The binder in this tutorial, an antibody Fv, covers a surface of strands, helices and loops where charged side chains lie beside hydrophobic ones. That surface belongs to a DUF4410 domain-containing protein from Alphaproteobacteria, of which the sequence may be one domain. Every structure and every effect on binding here is computed, not measured.

Target: MPRLPRFALAACLPLLAACQTDSRQHVLATTNSQLAQRAISTRAFDTEDRTAVFRGVLSALQDLGFVVDRADPVLGTVSATRFGNGVVRFTVTVRAGNGPRSIVRASGQLNQHELSDPAPFQRFFEALSQALFLQANQID

Starting design: VH: EVQLVESGGGLVKPGGSLKLSCAASGFTFSNYAMSWVRQTPEKRLELVAHINHSGSTTYYPDTVKGRFTISRDNAKNTLYLQMSSLKSEDTAMYYCTRNLLLEYEYDYWGQGTTLTVSS VL: DIVMTQSHKFMSTSVGDRVSITCKASQDIDGLLAWYQQRPGQSPKLLIYSAINRYTGVPDRFTGSGSGTDFTFTISSVQAEDLAVYYCQQTYSDPLTFGGGTKLEIK

A model of the two together, with the target as the first chain:
Amino acid sequence: MPRLPRFALAACLPLLAACQTDSRQHVLATTNSQLAQRAISTRAFDTEDRTAVFRGVLSALQDLGFVVDRADPVLGTVSATRFGNGVVRFTVTVRAGNGPRSIVRASGQLNQHELSDPAPFQRFFEALSQALFLQANQID
Amino acid sequence: EVQLVESGGGLVKPGGSLKLSCAASGFTFSNYAMSWVRQTPEKRLELVAHINHSGSTTYYPDTVKGRFTISRDNAKNTLYLQMSSLKSEDTAMYYCTRNLLLEYEYDYWGQGTTLTVSS
Amino acid sequence: DIVMTQSHKFMSTSVGDRVSITCKASQDIDGLLAWYQQRPGQSPKLLIYSAINRYTGVPDRFTGSGSGTDFTFTISSVQAEDLAVYYCQQTYSDPLTFGGGTKLEIK
Repeated sequence: MPRLPRFALAACLPLLAACQTDSRQHVLATTNSQLAQRAISTRAFDTEDRTAVFRGVLSALQDLGFVVDRADPVLGTVSATRFGNGVVRFTVTVRAGNGPRSIVRASGQLNQHELSDPAPFQRFFEALSQALFLQANQID
Repeated sequence: EVQLVESGGGLVKPGGSLKLSCAASGFTFSNYAMSWVRQTPEKRLELVAHINHSGSTTYYPDTVKGRFTISRDNAKNTLYLQMSSLKSEDTAMYYCTRNLLLEYEYDYWGQGTTLTVSS
Repeated sequence: DIVMTQSHKFMSTSVGDRVSITCKASQDIDGLLAWYQQRPGQSPKLLIYSAINRYTGVPDRFTGSGSGTDFTFTISSVQAEDLAVYYCQQTYSDPLTFGGGTKLEIK
């Protein structure tokens, strides 16, 4: 019976030697993963008020137990970390969409590996929708 | 329990005008953006007009811009579509739709009201 | 405007079959795609939003997948009540646009 062939280790040796073929395959795999990530981690909201959306992102992350590491309201970016059964890191961006909308994209890692499970993103966007709803119904 | 009931459809000559109404119940109307979506005789769906929860922001595709006006009365839980300069290509079933909270998908649709524009 | 193309206007299937309906966008829409069901004589109903999220109360036999420009709606085990026209819609850019629909017929 063939063992796990050393294809991973052999690929690691060329990779350690900065093999160009391995680098290109890695880039292509990352690109495909980013396209799938956008499909599971992007929502469009019916508001032009990016400041309110940004505050909602902060609130949603905090409600889910994240500690905000960095928040840049000018660039519309937030990074945050949650400790528990593993370390989850989220990066969230808020940008203008086409027309009167704001687009929120989240990306994440679990223990430094790309998070591709849709459930954490679904929980984040549910919390975000709730936070934005509460903002819309509260007087300053 | 969410209900959207359209009314006001009918037969109109080209160049005419008509106002559609949509009575909403079973939800807090003023929290939701609303839209009018039409279905042509060929069964194609087209967005006609969109209005945000407060009525402060509207959107119209170029096909109806300047001829149609969406409005809402949050005290009466009613959505409106004022249509003017009607053309034969405006013939369709018109649906009142509710957007997902703060998003763009249509989670509830009325039964529709038919507009026929014909000589 | 973003053109949404459903290449099959009609599809025929049997109760219990797996069926997949495709939708192609004329540009990348960031996964901002919805699927609607319209049964004969009824108004459309939301099934899937943001490509993969089932709307409340939608049975788990209905799933959405895809990314970029290519999206798929799948019924894992077709039931008689699934006789309907299925529409995709992009929510990425104004005007929000629909596909032409795919009529699922039960033989």

Binder residues are marked heavy or light and numbered sequentially along each chain, not by an antibody scheme. Unmarked residues belong to the target.

## Trial 1: light S50Q

Light S50, in CDR-L2, hydrogen-bonds to R43. What happens with a longer polar side chain, glutamine? The mutation is predicted to weaken binding greatly, and the variant has no reliable placement on the target. Glutamine can also hydrogen-bond, so its length may be the problem.

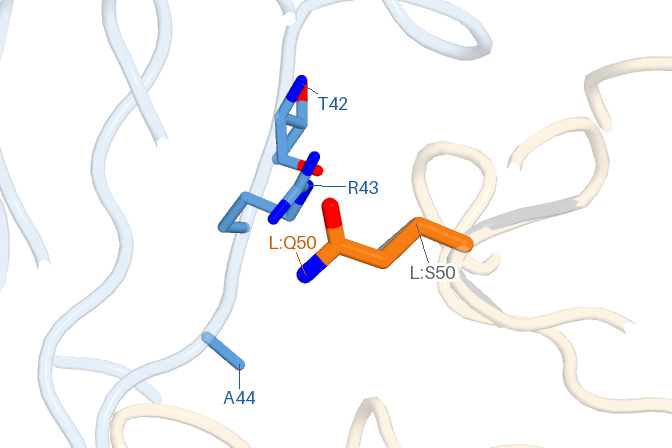
Light S50Q, overlaid on the earlier pose near T42, R43 and A44, with the old side chain gray, the new one orange and target residues blue. Throughout, dashed lines are the polar contacts of just the one model drawn; the text counts only contacts that most of the models share.

## Trial 2: heavy E103D

Heavy E103, in CDR-H3, forms a salt bridge with R43 and rests against F45. How does aspartate, with the same charge, compare? It is far inferior by the score, and the pose becomes uncertain. Being one methylene shorter, it may be unable to reach the arginine while also covering the ring.

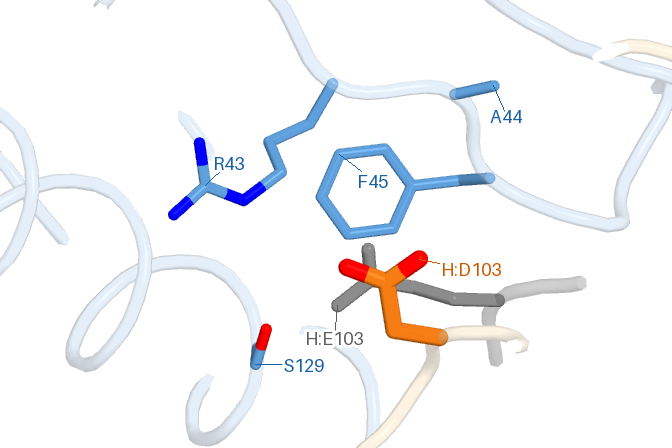
Heavy E103D beside R43, A44, F45 and S129.

## Trial 3: light S50Y

Tyrosine puts a hydroxyl on the end of a ring. What does it do in place of light S50, the partner of R43? The predicted effect is strongly negative, with no dependable pose. Taken with glutamine, this suggests that there is room only for a small residue.

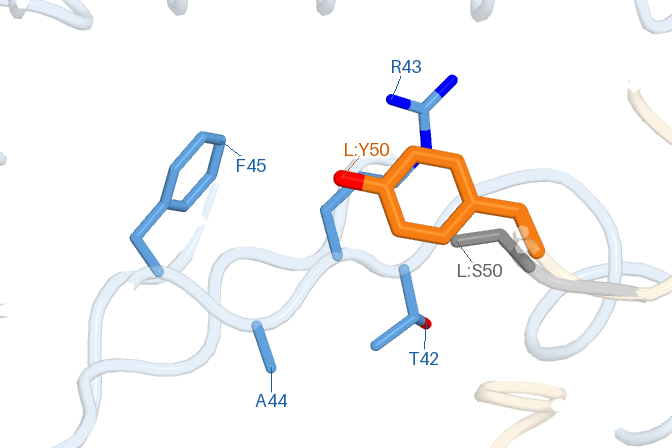
Light S50Y, overlaid on the earlier pose near T42, R43, A44 and F45.

## Trial 4: heavy A33P/light Y92S

Heavy A33, in CDR-H1, grazes D46, while light Y92, in CDR-L3, brushes N98 and R101. What follows from making them proline and serine? The variant is predicted to bind much more weakly and cannot be placed with confidence. Such faint contacts do not explain this, and either mutation could be responsible.

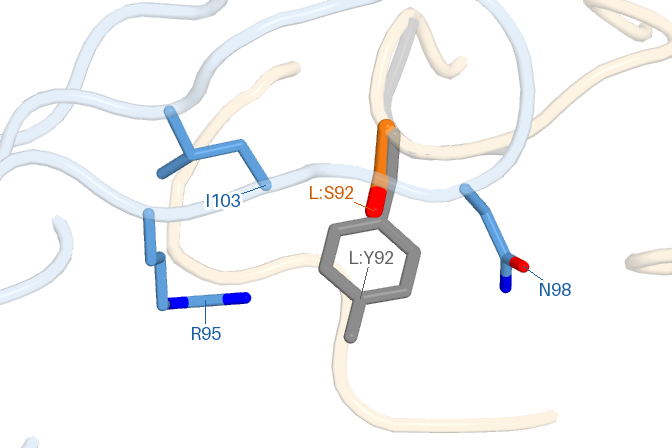
Light Y92S, overlaid on the earlier pose near R95, N98 and I103.

## Trial 5: light D94S

Light D94, in CDR-L3, makes a salt bridge with R101 in a target loop. How does a neutral serine fare? It is expected to reduce affinity sharply, and no convincing complex emerges. The charge pair probably helps hold CDR-L3 against that loop.

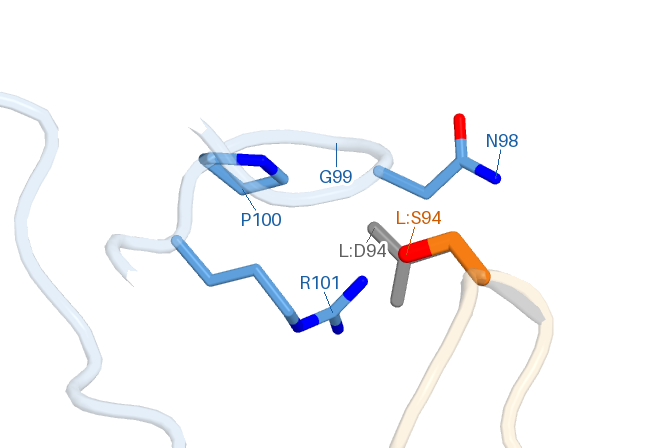
Light D94S, overlaid on the earlier pose near N98, G99, P100 and R101.

## Trial 6: light T91W/S93V

In CDR-L3, light T91 skims A44 and R101, and light S93 lies against N98 and hydrogen-bonds to it. What do the more hydrophobic tryptophan and valine bring? The predicted effect is large and negative, leaving the pose in doubt. Tryptophan may crowd the interface and valine lacks the hydroxyl, but their effects cannot be separated.

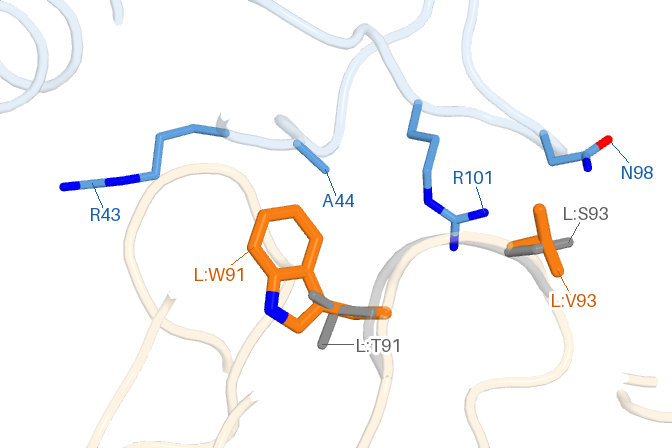
Light T91W/S93V, overlaid on the earlier pose near R43, A44, N98 and R101.

## Trial 7: light L32F

Light L32, in CDR-L1, sits on the strand formed by T42, R43 and A44. How does phenylalanine suit this spot? The variant is predicted to bind far more weakly, with no trustworthy pose. A rigid ring may not fit where the smaller leucine nestles.

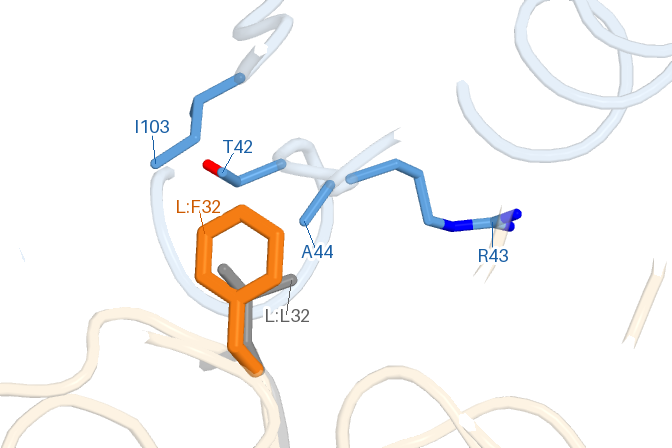
Light L32F, overlaid on the earlier pose near T42, R43, A44 and I103.

## Trial 8: heavy L100K/light N53D

Heavy L100, in CDR-H3, has no lasting contact with the target, and light N53, in CDR-L2, touches Q122 and hydrogen-bonds to it. What comes of putting a charge at each? The pair is predicted to strengthen binding greatly, and both mutations are carried forward.

Light D53 still touches Q122 and trades the hydrogen bond for a salt bridge with R43, while heavy K100 makes no persistent contact. Elsewhere, light Y92 settles against N98 and takes over its hydrogen bond from light S93, and heavy Y104 leaves F45. The salt bridge is a plausible cause of the gain, but neither mutation is tested alone.

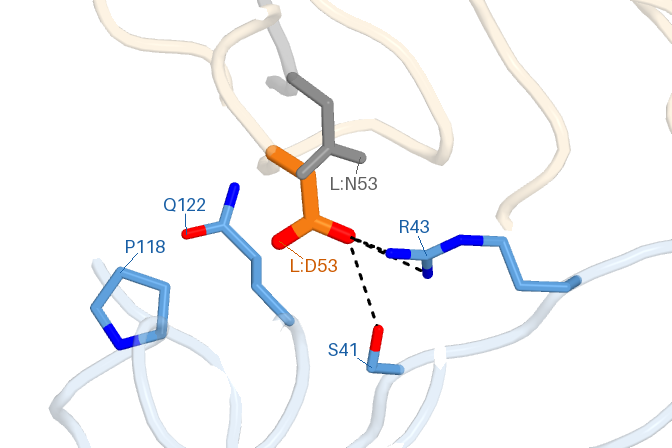
Light N53D beside S41, R43, P118 and Q122.

## Trial 9: light L32Y/T91R

Light L32 covers T42, R43 and A44, and light T91 only just reaches A44 and R101. What if they become tyrosine and arginine? The result is far inferior by the score to the best design so far, and its placement is unreliable. The ring may fit poorly, as phenylalanine seems to, or R101 may repel the added positive charge.

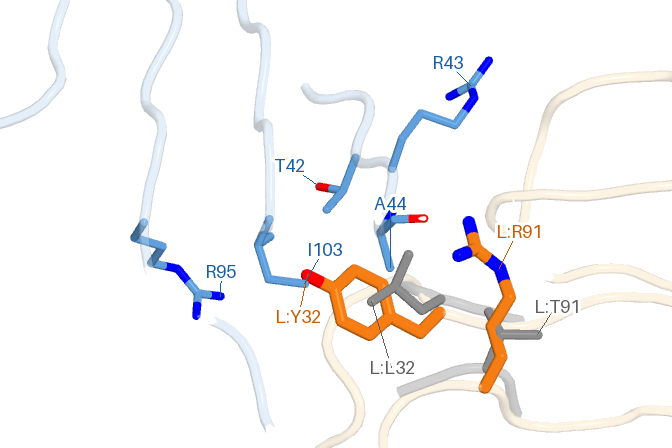
Light L32Y/T91R, overlaid on the earlier pose near T42, R43, A44, R95 and I103.

## Trial 10: heavy Y104F

Heavy Y104, in CDR-H3, lies against A44, D46 and R101 and hydrogen-bonds to D46. What does removing its hydroxyl do? Predicted binding is about unchanged, and tyrosine stays. Phenylalanine loses the hydrogen bond but keeps the packing and adds F45, while light D53 slips off Q122. The ring appears to do most of the work in this design.

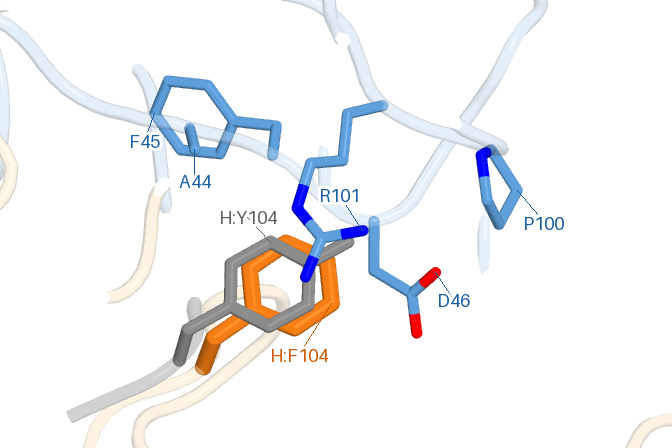
Heavy Y104F beside A44, F45, D46, P100 and R101.

## Trial 11: heavy L102G

Heavy L102, in CDR-H3, makes a backbone-to-backbone hydrogen bond with D46, and its side chain touches L132 and F133. What happens without that side chain? Glycine is expected to enhance affinity, and it joins the best design so far.

The backbone bond survives, though the side-chain contacts go. Heavy L101 now reaches Q130 and heavy E103 packs against R43, while heavy K100 comes near R43 despite their like charges. Glycine may let the loop settle closer to the target.

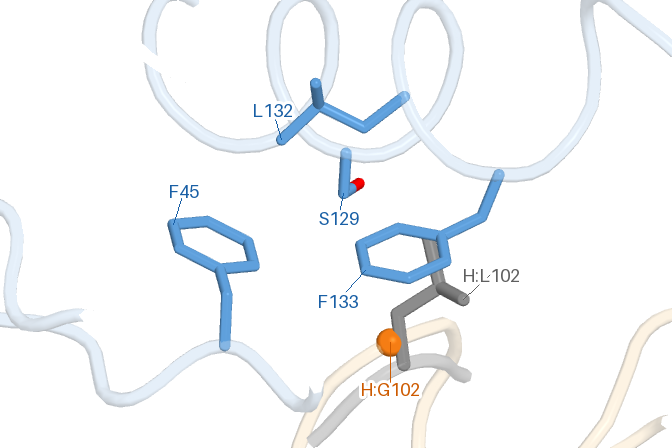
Heavy L102G beside F45, S129, L132 and F133.

## Trial 12: light S50Q

Light S50 now hydrogen-bonds to the backbone of T42 as well as to R43. How does glutamine fare in this setting? Once more it is predicted to weaken binding severely, and no clear pose is found. The space beside the strand still seems to require a short side chain.

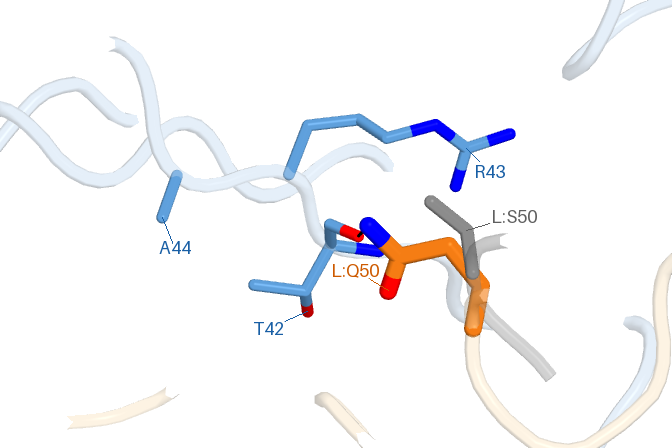
Light S50Q beside T42, R43 and A44.

## Trial 13: heavy Y104F

Heavy Y104 still contacts A44, D46 and R101 and hydrogen-bonds to D46. What does phenylalanine do now that heavy G102 is in the loop? This time the predicted effect is negative, so tyrosine remains. The ring again adds F45 and loses the hydrogen bond, and light Y92 gains a backbone hydrogen bond to R101. The hydroxyl may matter more in the altered loop, though the contacts do not show why.

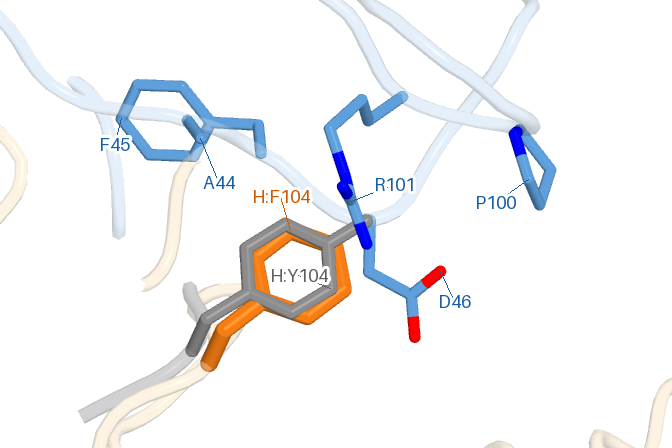
Heavy Y104F beside A44, F45, D46, P100 and R101.

## Trial 14: light D30L

Light D30, in CDR-L1, forms a salt bridge with R95. What is the effect of an uncharged leucine? The variant is predicted to bind more tightly and becomes the best design so far. Light L30 lies against R105, and its backbone hydrogen-bonds to T42. An arginine has a hydrocarbon stem, and covering it while pinning the backbone may be worth more than the lost charge pair.

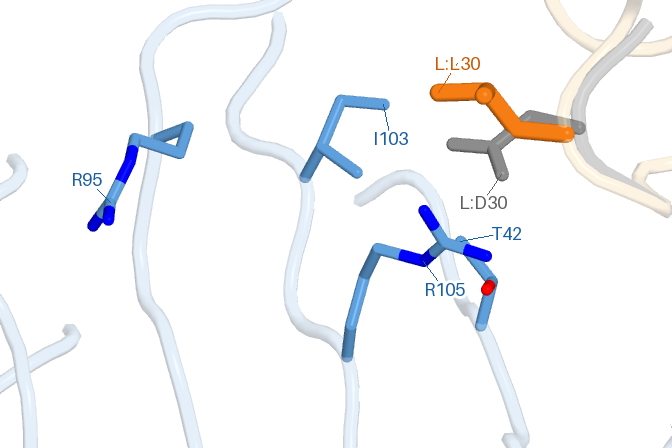
Light D30L beside T42, R95, I103 and R105.

## Trial 15: heavy G102L

Heavy G102 meets the target through its backbone bond with D46. What does leucine do here with light L30 present? It is far inferior by the score, and glycine is kept.

Leucine retains the backbone bond and touches L132. However, heavy N31 in CDR-H1 shifts onto F133, losing its contact with L134 and its hydrogen bonds to Q138 and the Q135 backbone. The bulk probably changes how the heavy chain sits, which agrees with trial 11.

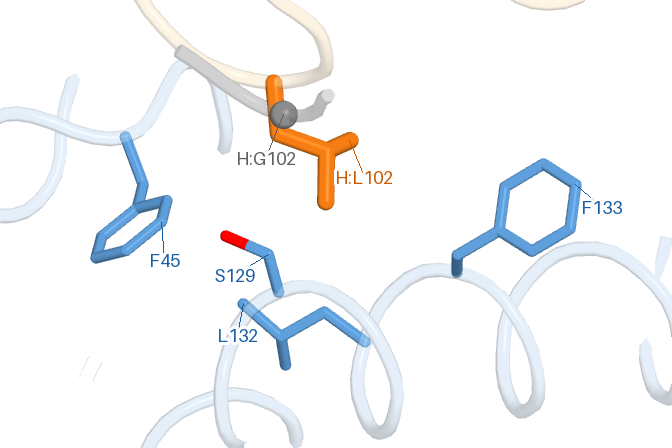
Heavy G102L beside F45, S129, L132 and F133.

## What the target wants

The best design overall comes from trial 14 and carries heavy L100K/L102G and light D30L/N53D. Its modelled interface is confident, and it is predicted to bind much more tightly than the starting design.

Final design: VH: EVQLVESGGGLVKPGGSLKLSCAASGFTFSNYAMSWVRQTPEKRLELVAHINHSGSTTYYPDTVKGRFTISRDNAKNTLYLQMSSLKSEDTAMYYCTRNKLGEYEYDYWGQGTTLTVSS VL: DIVMTQSHKFMSTSVGDRVSITCKASQDILGLLAWYQQRPGQSPKLLIYSAIDRYTGVPDRFTGSGSGTDFTFTISSVQAEDLAVYYCQQTYSDPLTFGGGTKLEIK

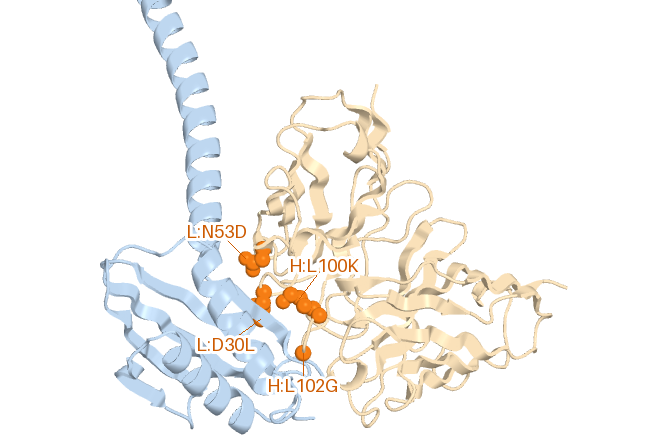
The final complex, with the target pale blue, the binder pale orange and side chains that differ from the start as orange spheres.

The predictions favor a close fit along the target from T42 to D46. R43 is met by a long acid at heavy 103, a small serine at light 50 and an aspartate at light 53, the last tested only together with heavy K100. Leucine suits light 32 over the strand and light 30 against R105. D46 pairs with the backbone of a glycine at heavy 102 and the hydroxyl of a tyrosine at heavy 104, and R101 calls for an acid at light 94.

Heavy L101 covers S129, Q130, F133 and L134, and polar heavy N31, H53 and S54 hydrogen-bond along the stretch from Q135 to D140, though no trial mutates these binder residues.

The predictions argue against bulk at light 50 or heavy 102, a ring at light 32, a shorter acid at heavy 103 and a neutral serine at light 94. Large residues at light 91 also look unpromising, although they appear only alongside other mutations.